Mutating an antibody Fv against Helicobacter pylori jhp_0447

The starting design is an antibody Fv modelled on jhp_0447, an uncharacterized protein from Helicobacter pylori. Its heavy chain (HC) lies across the target's strands and an adjoining loop, while its light chain (LC) rests mainly on a helix. All structures and changes in binding here come from computation, not measurement.

Target sequence: MPSDLEKPTIIYPCVWDYRVIMTTNDTSVLKELLETYQRPFKLELKNTSKNAKFYSFNVSMEVSNEAERNEIFQKISQLEVVAHAL

Starting design: VH: EVQLVQSGAEVKKPGESLKISCKGSGYDDDFIIIGWVRQMPGKGLEWMGMIDPLDDDTRYSPSFQGQVTISADKSITTAYLQWSSLKASDTAMYYCARLYFSKGIHGWEPWGQGTLVTVSS VL: DIVMTQTPLSSPVTLGQPASISCRSSQSFDDAFADKYLSWLQQRPGQPPRLLIYKVSNRASGVPDRFSGSGAGTDFTLKISRVEAEDVGVYYCMQEFMGLATFGGGTKVEIK

Predicted complex (target, then binder):
């Protein structure tokens, strides 16, 4: 049914965008993790909260499949400097 | 003390549009993530999606992608849930909640009081 | 897609007796990840949901110590050591992943 489009198919490989909310603007730990995948990535500060308690970053990187996309998300989320990822 | 106050109950007909709101107060920082949850009569909780008002970053559960619009106005600390064309199956209680992730806590609190939406001929 | 399977669906309990609610995730996560994004909610009759437990085992503010959470991997448990009349309601586990959340189907706790 064309009207049943609630689950779009993701075609891999693709560039995936992670949103990463950190407690510091020091990106060294995040960059070190991303570099283990040995491929280009873009890291951009999107916003800083009013009291500079949080720093919102965008991470763009090619992912080969759903398992890798999910693995990268989990590794980012586990970093101590990361308050929340989405 | 942070509070979420939702707009009042709505009675609508199928095909009508609707926008309901979730207004926050008492924030000590502007980093707000708001989620929306549907509860159909007598049923469990269903996650609809969320928004980060700082840059309007939205995420939808697959069942709700294309069915509703989540938006926010950061200047008044308000999130919105919107339908362009209501169906009878949209009859439900709708809750908003804020994500709190500070001081070692990570959880959805507080919750709004809920907005009852009734869609019937 | 994560599915959270919650059992039992209904838990009628004699006042003062324990209750145990199980939640199983369709995906196995690193324990550190599950600790961050697994929570339990309580919904009393006619009320909005309320955060009970966050990060698997931490009680939210104002939650009595008769509530405890535990688990790892795919299996998580909420326990009420002695059910009181005010504990009547529906309990939901909740797992977040990549800006999405999934609820269990709910467990109704009631006094028999």
């Amino acid at each position: 049914m064309p009207s049943d489009l609630e689950k779009p198919t993701i075609i891999y490989p693709c560039v995936w965008d992670y949103r990463v909310i950190m407690t510091t603007n020091d990106t060294s730990v995040l960059k070190e993790l991303l570099e283990t995948y040995q491929r280009p990535f873009k890291l951009e500060l999107k916003n800083t909260s009013k009291n500079a308690k949080f720093y919102s970053f965008n991470v763009s990187m090619e992912v080969s499949n759903e398992a890798e996309r999910n693995e990268i998300f989990q590794k980012i989320s586990q970093l101590e400097v990361v308050a929340h990822a989405l | 003390e942070v509070q979420l106050v939702q707009s009042g109950a709505e009675v609508k007909k199928p095909g009508e549009s609707l926008k309901i709101s979730c207004k926050g107060s008492g924030y000590d920082d502007d980093f707000i993530i708001i989620g929306w949850v549907r509860q159909m009569p007598g049923k469990g909780l269903e996650w609809m999606g969320m928004i980060d008002p700082l840059d309007d970053d939205t995420r939808y559960s697959p069942s709700f992608q294309g069915q509703v619009t989540i938006s926010a106005d950061k200047s008044i600390t308000t999130a919105y849930l919107q339908w362009s064309s209501l169906k009878a199956s949209d009859t439900a209680m709708y809750y908003c909640a804020r994500l709190y992730f500070s001081k070692g806590i990570h959880g959805w609190e507080p919750w709004g009081q809920g907005t009852l939406v009734t869609v019937s001929s | 897609d994560i599915v959270m399977t919650q059992t039992p669906l209904s838990s009628p309990v004699t006042l003062g007796q324990p209750a145990s609610i199980s939640c199983r995730s369709s995906q196995s996560f690193d324990d550190a990840f599950a600790d961050k994004y697994l929570s339990w909610l309580q919904q009393r009759p006619g009320q909005p949901p309320r955060l009970l437990i966050y990060k698997v085992s931490n009680r939210a503010s104002g939650v009595p110590d008769r509530f405890s959470g535990s688990g790892a991997g795919t299996d998580f448990t909420l326990k009420i050591s002695r059910v009181e009349a005010e504990d009547v309601g529906v309990y939901y586990c909740m797992q977040e992943f990549m800006g999405l959340a999934t609820f269990g189907g709910g467990t109704k706790v009631e006094i028999k």

Numbering is sequential along each chain. Binder residues carry HC or LC, and residues without a chain label are the target's.

On the strand side, HC Phe31 and HC Phe101 cover Ile21 and Phe54, while HC Asp55 and HC Asp57 form salt bridges with Arg19. The aspartates of CDR-H1 hydrogen-bond to the loop at Ser49 to Asn51. Along the helix, LC Phe33, LC Phe97 and LC Met98 surround Phe73. Each mutant is built on the template, the best design so far, and compared with it.

Taken together, HC Asp57Glu/Phe101Ile and LC Asp30Gln/Tyr37Ser appear binding-neutral in the prediction. HC Glu57 keeps the salt bridge to Arg19. HC Ile101 only grazes Phe54 and Ala83, where the ring lay against both and against Ile21 and His84. LC Gln30 stays peripheral, and LC Ser37 loses Ser77. The contacts do not explain why these losses cost so little. The template is unchanged.

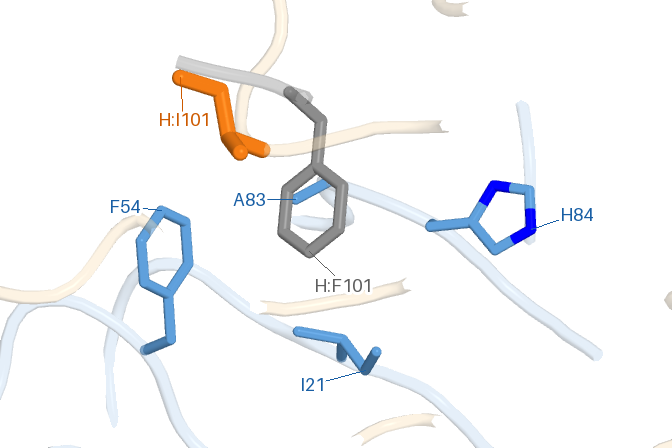
HC Phe101Ile beside Ile21, Phe54, Ala83 and His84, with the old side chain gray, the new one orange and target residues blue. These views use one predicted model apiece and draw its polar contacts as dashes; only those that persist from model to model count as bonds in the text.

The next change is LC Met98Thr, and the predicted hold on the target is neither tighter nor looser. Methionine in CDR-L3 reaches Trp16, Arg69 and Phe73, whereas the shorter threonine settles against Asn70. A small side chain seems tolerable here, but the template keeps methionine.

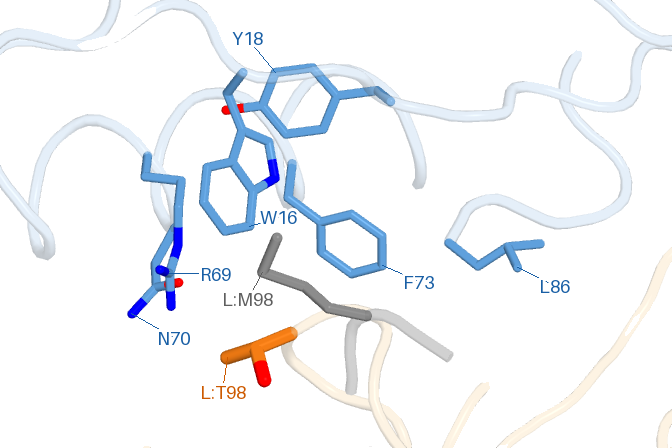
LC Met98Thr with target Trp16, Arg69, Asn70 and Phe73.

HC Phe101Val gives a binder predicted to be on par with the template, and is not kept. Valine in CDR-H3 retains Phe54 and Ala83 but gives up Ile21 and His84. As with isoleucine, this suggests that a smaller hydrophobic group can stand in for the ring.

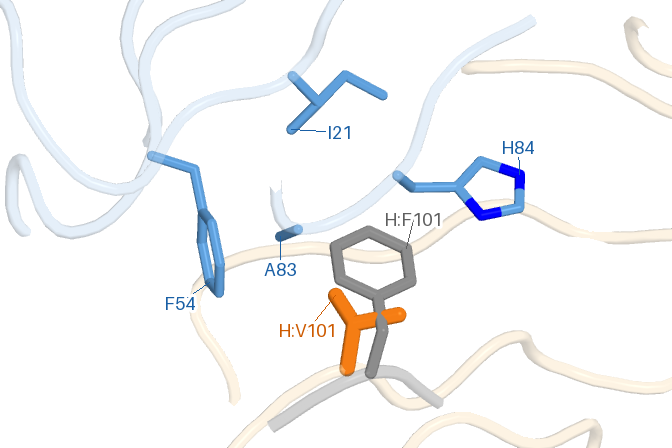
HC Phe101Val with target Ile21, Phe54, Ala83 and His84.

Versus the template, HC Phe31Tyr is predicted to bind better. The CDR-H1 ring still covers Ile21 and Phe54 and now reaches Ser56, so its hydroxyl may suit the polar rim of this patch. Nearby, HC Asp30 takes over hydrogen bonding to Ser49 and Asn51 from its neighbours, which may also contribute. This mutant becomes the template.

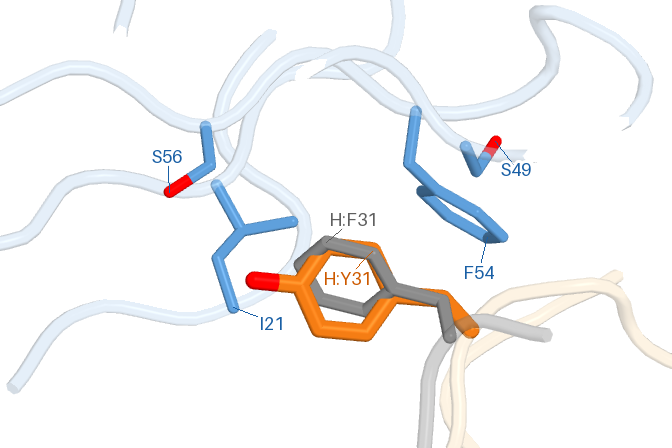
HC Phe31Tyr with target Ile21, Ser49, Phe54 and Ser56.

HC Asp57Lys with LC Asp30Leu/Phe33Tyr/Met98Ile makes predicted binding weaker. HC Lys57 puts a positive charge beside Arg19 in place of a salt bridge, a plausible cause that this mutant does not isolate. LC Leu30 trades a hydrogen bond to Gln78 for contact with Gln74. LC Tyr33 loses Ser77, and LC Ile98 loses Tyr18, which methionine touches in the current template. None of these mutations is carried forward.

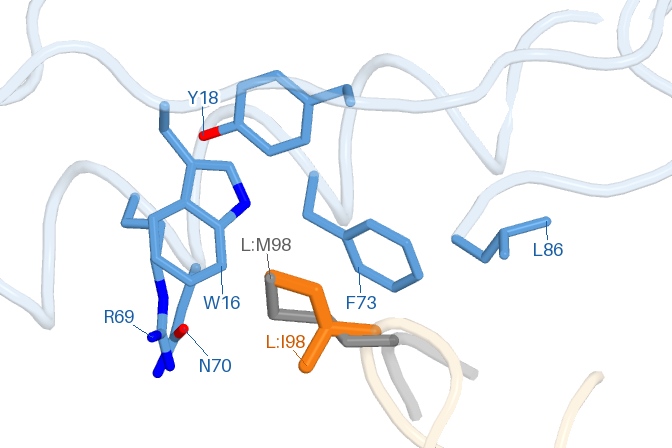
LC Met98Ile with target Trp16, Tyr18, Arg69 and Phe73.

Modelled binding under LC Met98Trp is severely impaired. The indole gains a hydrogen bond to Asn70 but loses Trp16, and the Fv shifts on the target. A rigid double ring is probably too bulky for a site that accepts flexible methionine or small threonine. The template stands.

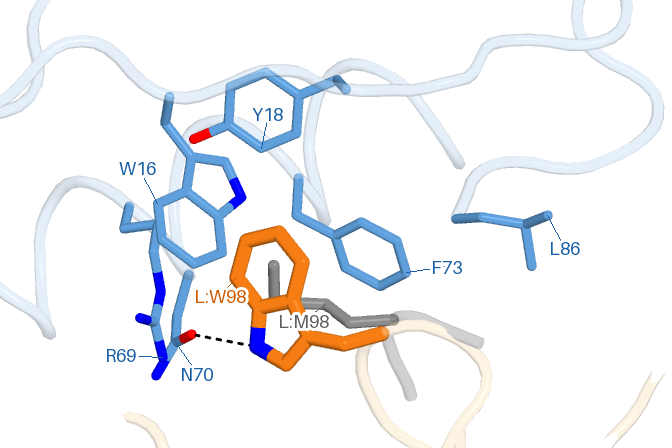
LC Met98Trp with target Trp16, Tyr18, Asn70 and Phe73.

As a set, HC Asp29Phe/Pro53Phe/His106Gly and LC Phe33Tyr appear to leave computed binding about the same. Neither new HC phenylalanine finds a lasting contact, and the residues they replace have none in the template. HC Gly106 gives up both packing and a hydrogen bond with His84, while LC Tyr33 keeps Phe73, Gln74 and Ser77. Gains and losses could be cancelling, and the set is not adopted.

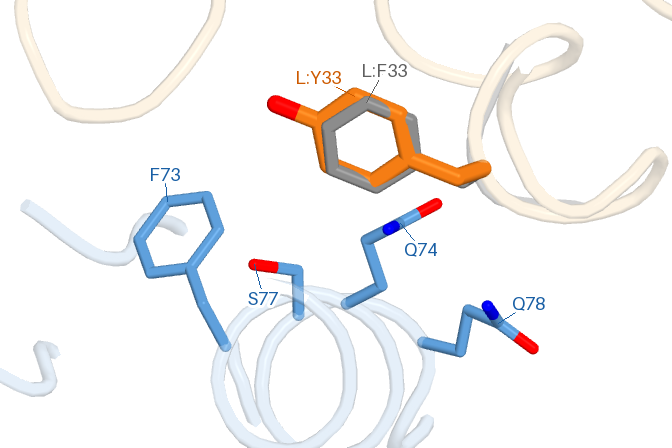
LC Phe33Tyr with target Phe73, Gln74, Ser77 and Gln78.

With the change to HC Arg59Thr/Phe101Trp and LC Phe33Ile/Tyr37Ile, the predicted hold is far looser. HC Thr59 loses Leu86, and HC Trp101 retains only Phe54. LC Ile33 leaves Phe73 and Ser77, touching Gln74 and Gln78, and LC Ile37 loses the tyrosine's faint contacts. The Fv changes position, perhaps because packing thins under both chains at once. No single mutation can be blamed, and the template stays.

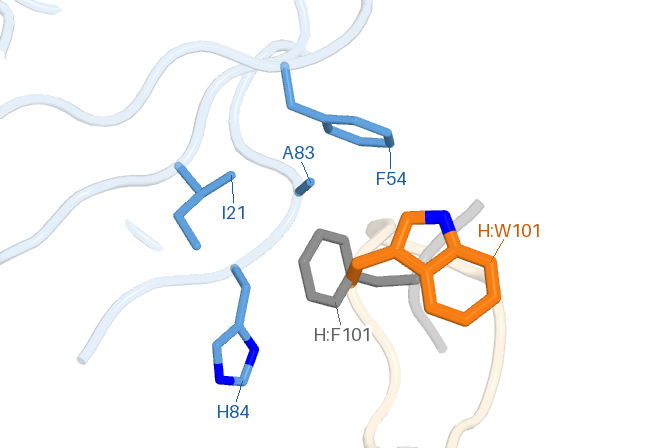
HC Phe101Trp with target Ile21, Phe54, Ala83 and His84.

HC Asp30Thr/Ile33Ala/Arg59Phe with LC Met98Phe is expected to be a far poorer binder than the template. The Fv cannot be placed reliably, so there are no new contacts to read. In the template, HC Asp30 hydrogen-bonds along the loop from Ser49 to Ala52, HC Ile33 brushes Ile21 and His84, and HC Arg59 lies on Leu86. A ring replacing LC Met98 recalls the tryptophan mutant, but any of these mutations could contribute. All are dropped.

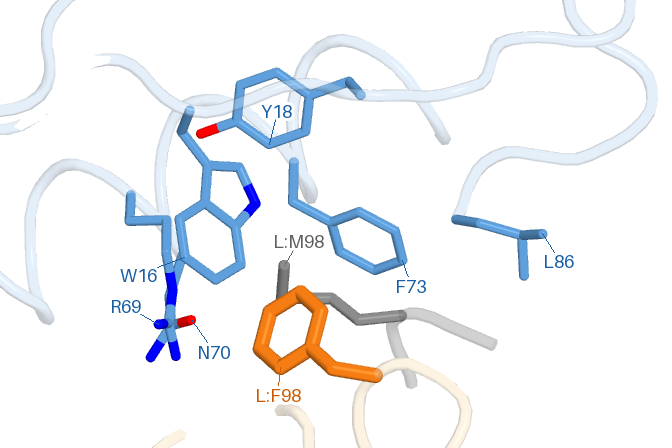
LC Met98Phe with target Trp16, Tyr18, Arg69 and Phe73.

Taken on its own, LC Phe33Tyr appears to favor binding in the model. This CDR-L1 ring lies on Phe73, Gln74 and Ser77 both before and after, and the only gain is a salt bridge elsewhere, from HC Asp52 to Arg19. Tyrosine may suit the partly polar helix surface, though its own contacts do not explain the result. Accompanying mutations probably masked its benefit in the earlier mutants. It joins HC Tyr31 in the template.

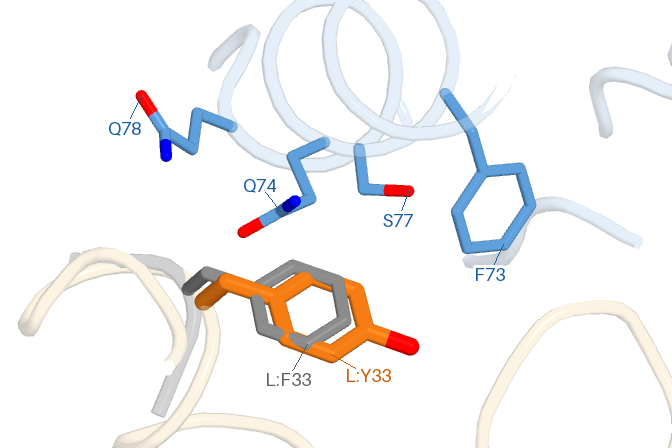
LC Phe33Tyr against target Phe73, Gln74, Ser77 and Gln78.

Versus the template, HC Tyr31Lys/Ser102Asp with LC Leu38Phe/Ala60Phe is predicted to bind slightly better. HC Lys31 still lies on Ile21 and Phe54, presumably through its long aliphatic stem. HC Asp102 in CDR-H3 forms a salt bridge with Lys53 and rests on Phe54, which serine only skimmed. HC Asp28 also pairs with Lys53. Neither LC position has a stable target contact before or after. Better charge matching at Lys53 is a reasonable explanation, although no mutant isolates it. The whole set enters the template.

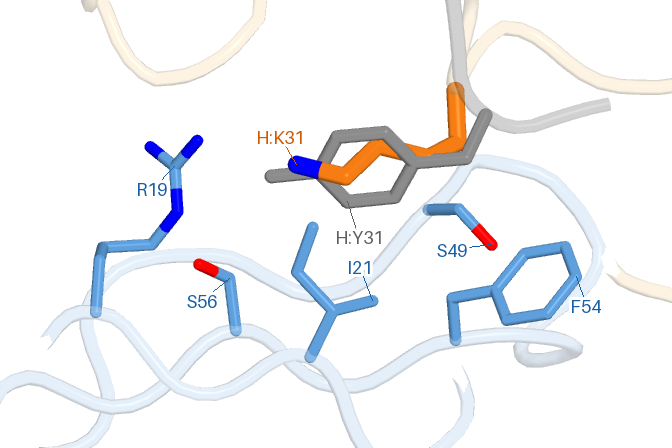
HC Tyr31Lys with target Arg19, Ile21, Phe54 and Ser56.

HC Asp52Glu makes no appreciable difference to predicted binding. The CDR-H2 aspartate is only marginally in touch with Arg19 and Ile21 in this template, and glutamate holds no contact at all. Extra length brings no new salt bridge, and aspartate stays.

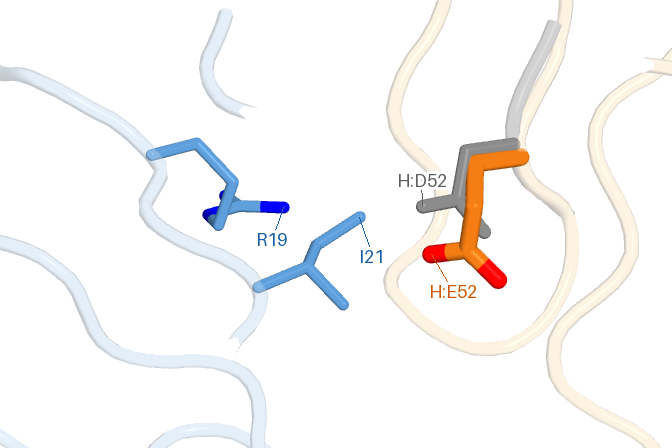
HC Asp52Glu with target Arg19 and Ile21.

Computed binding under HC Asp102Glu is preserved. Glutamate keeps both the salt bridge to Lys53 and the packing against Phe54, while the CDR-H1 aspartates exchange partners along the target loop. Either length of acid seems to serve, and the template is unchanged.

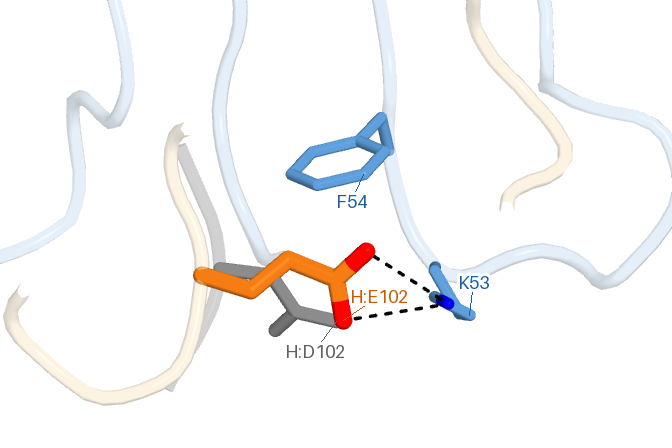
HC Asp102Glu with target Lys53 and Phe54.

By itself, LC Lys36Arg appears binding-neutral in the prediction. Both CDR-L1 side chains hydrogen-bond to the backbone of Ser77, Leu79 and Val82, around the end of the helix, where exposed carbonyls generally suit a positive donor. Arginine adds contact with Gln78 to no evident advantage, so lysine stays.

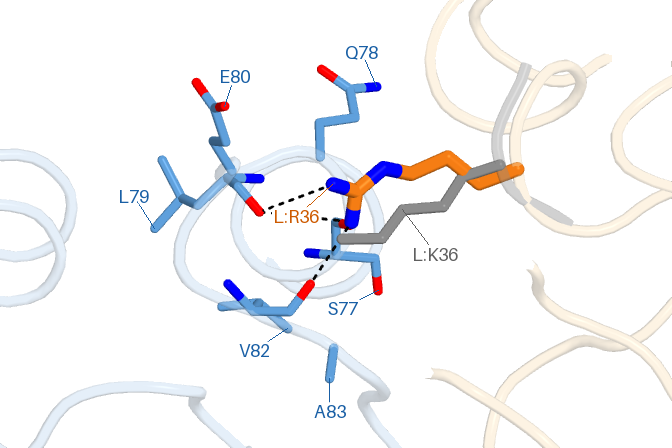
LC Lys36Arg with target Ser77, Gln78, Leu79 and Val82.

After the change LC Phe97Asn, the modelled hold is neither tighter nor looser. The CDR-L3 ring covers Asn70, Phe73 and Gln74, whereas asparagine scarcely reaches Phe73. LC Met98 picks up Asn70 and HC Gln67 meets Leu5, but the contacts do not clearly explain the tolerance. The mutation is not kept.

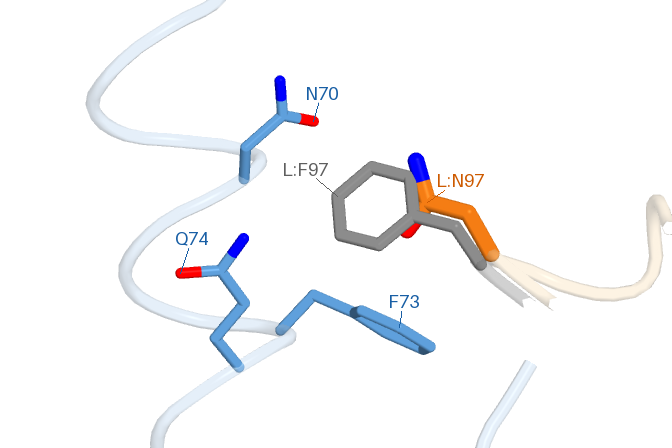
LC Phe97Asn with target Asn70, Phe73 and Gln74.

The best design overall carries HC Phe31Lys/Ser102Asp and LC Phe33Tyr/Leu38Phe/Ala60Phe relative to the start, with HC Lys31 reached by way of tyrosine. It is predicted to bind far better than the starting design, and its interface is modelled with confidence.

Final design: VH: EVQLVQSGAEVKKPGESLKISCKGSGYDDDKIIIGWVRQMPGKGLEWMGMIDPLDDDTRYSPSFQGQVTISADKSITTAYLQWSSLKASDTAMYYCARLYFDKGIHGWEPWGQGTLVTVSS VL: DIVMTQTPLSSPVTLGQPASISCRSSQSFDDAYADKYFSWLQQRPGQPPRLLIYKVSNRFSGVPDRFSGSGAGTDFTLKISRVEAEDVGVYYCMQEFMGLATFGGGTKVEIK

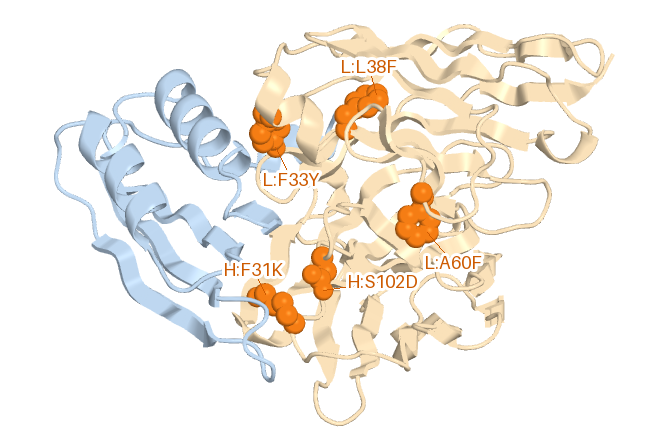
The whole final complex, with the target pale blue, the binder pale orange and side chains that differ from the start as orange spheres.

The predictions favor a binder that covers the target's hydrophobic patches and meets the basic residues around them with acids. HC Asp55 and an acid at HC 57 face Arg19, the CDR-H1 aspartates follow the loop from Ser49 to Lys53, and either acid at HC 102 pairs with Lys53. Ile21 and Phe54 take nonpolar packing from HC 31 and HC 101. Tyrosine is favored over phenylalanine at HC 31, and lysine serves there within the final combination. HC 101 accepts phenylalanine or a smaller branched side chain.

On the helix, the predictions favor tyrosine at LC 33, lysine or arginine at LC 36 for the exposed backbone, and methionine or threonine at LC 98. The ring at LC 97 appears dispensable despite its contacts. The clearest thing to avoid is tryptophan at LC 98. Phenylalanine there, a positive charge at HC 57, tryptophan at HC 101, isoleucine at LC 33 and replacement of HC Asp30 or HC Arg59 are also suspect, though each appears only alongside other mutations.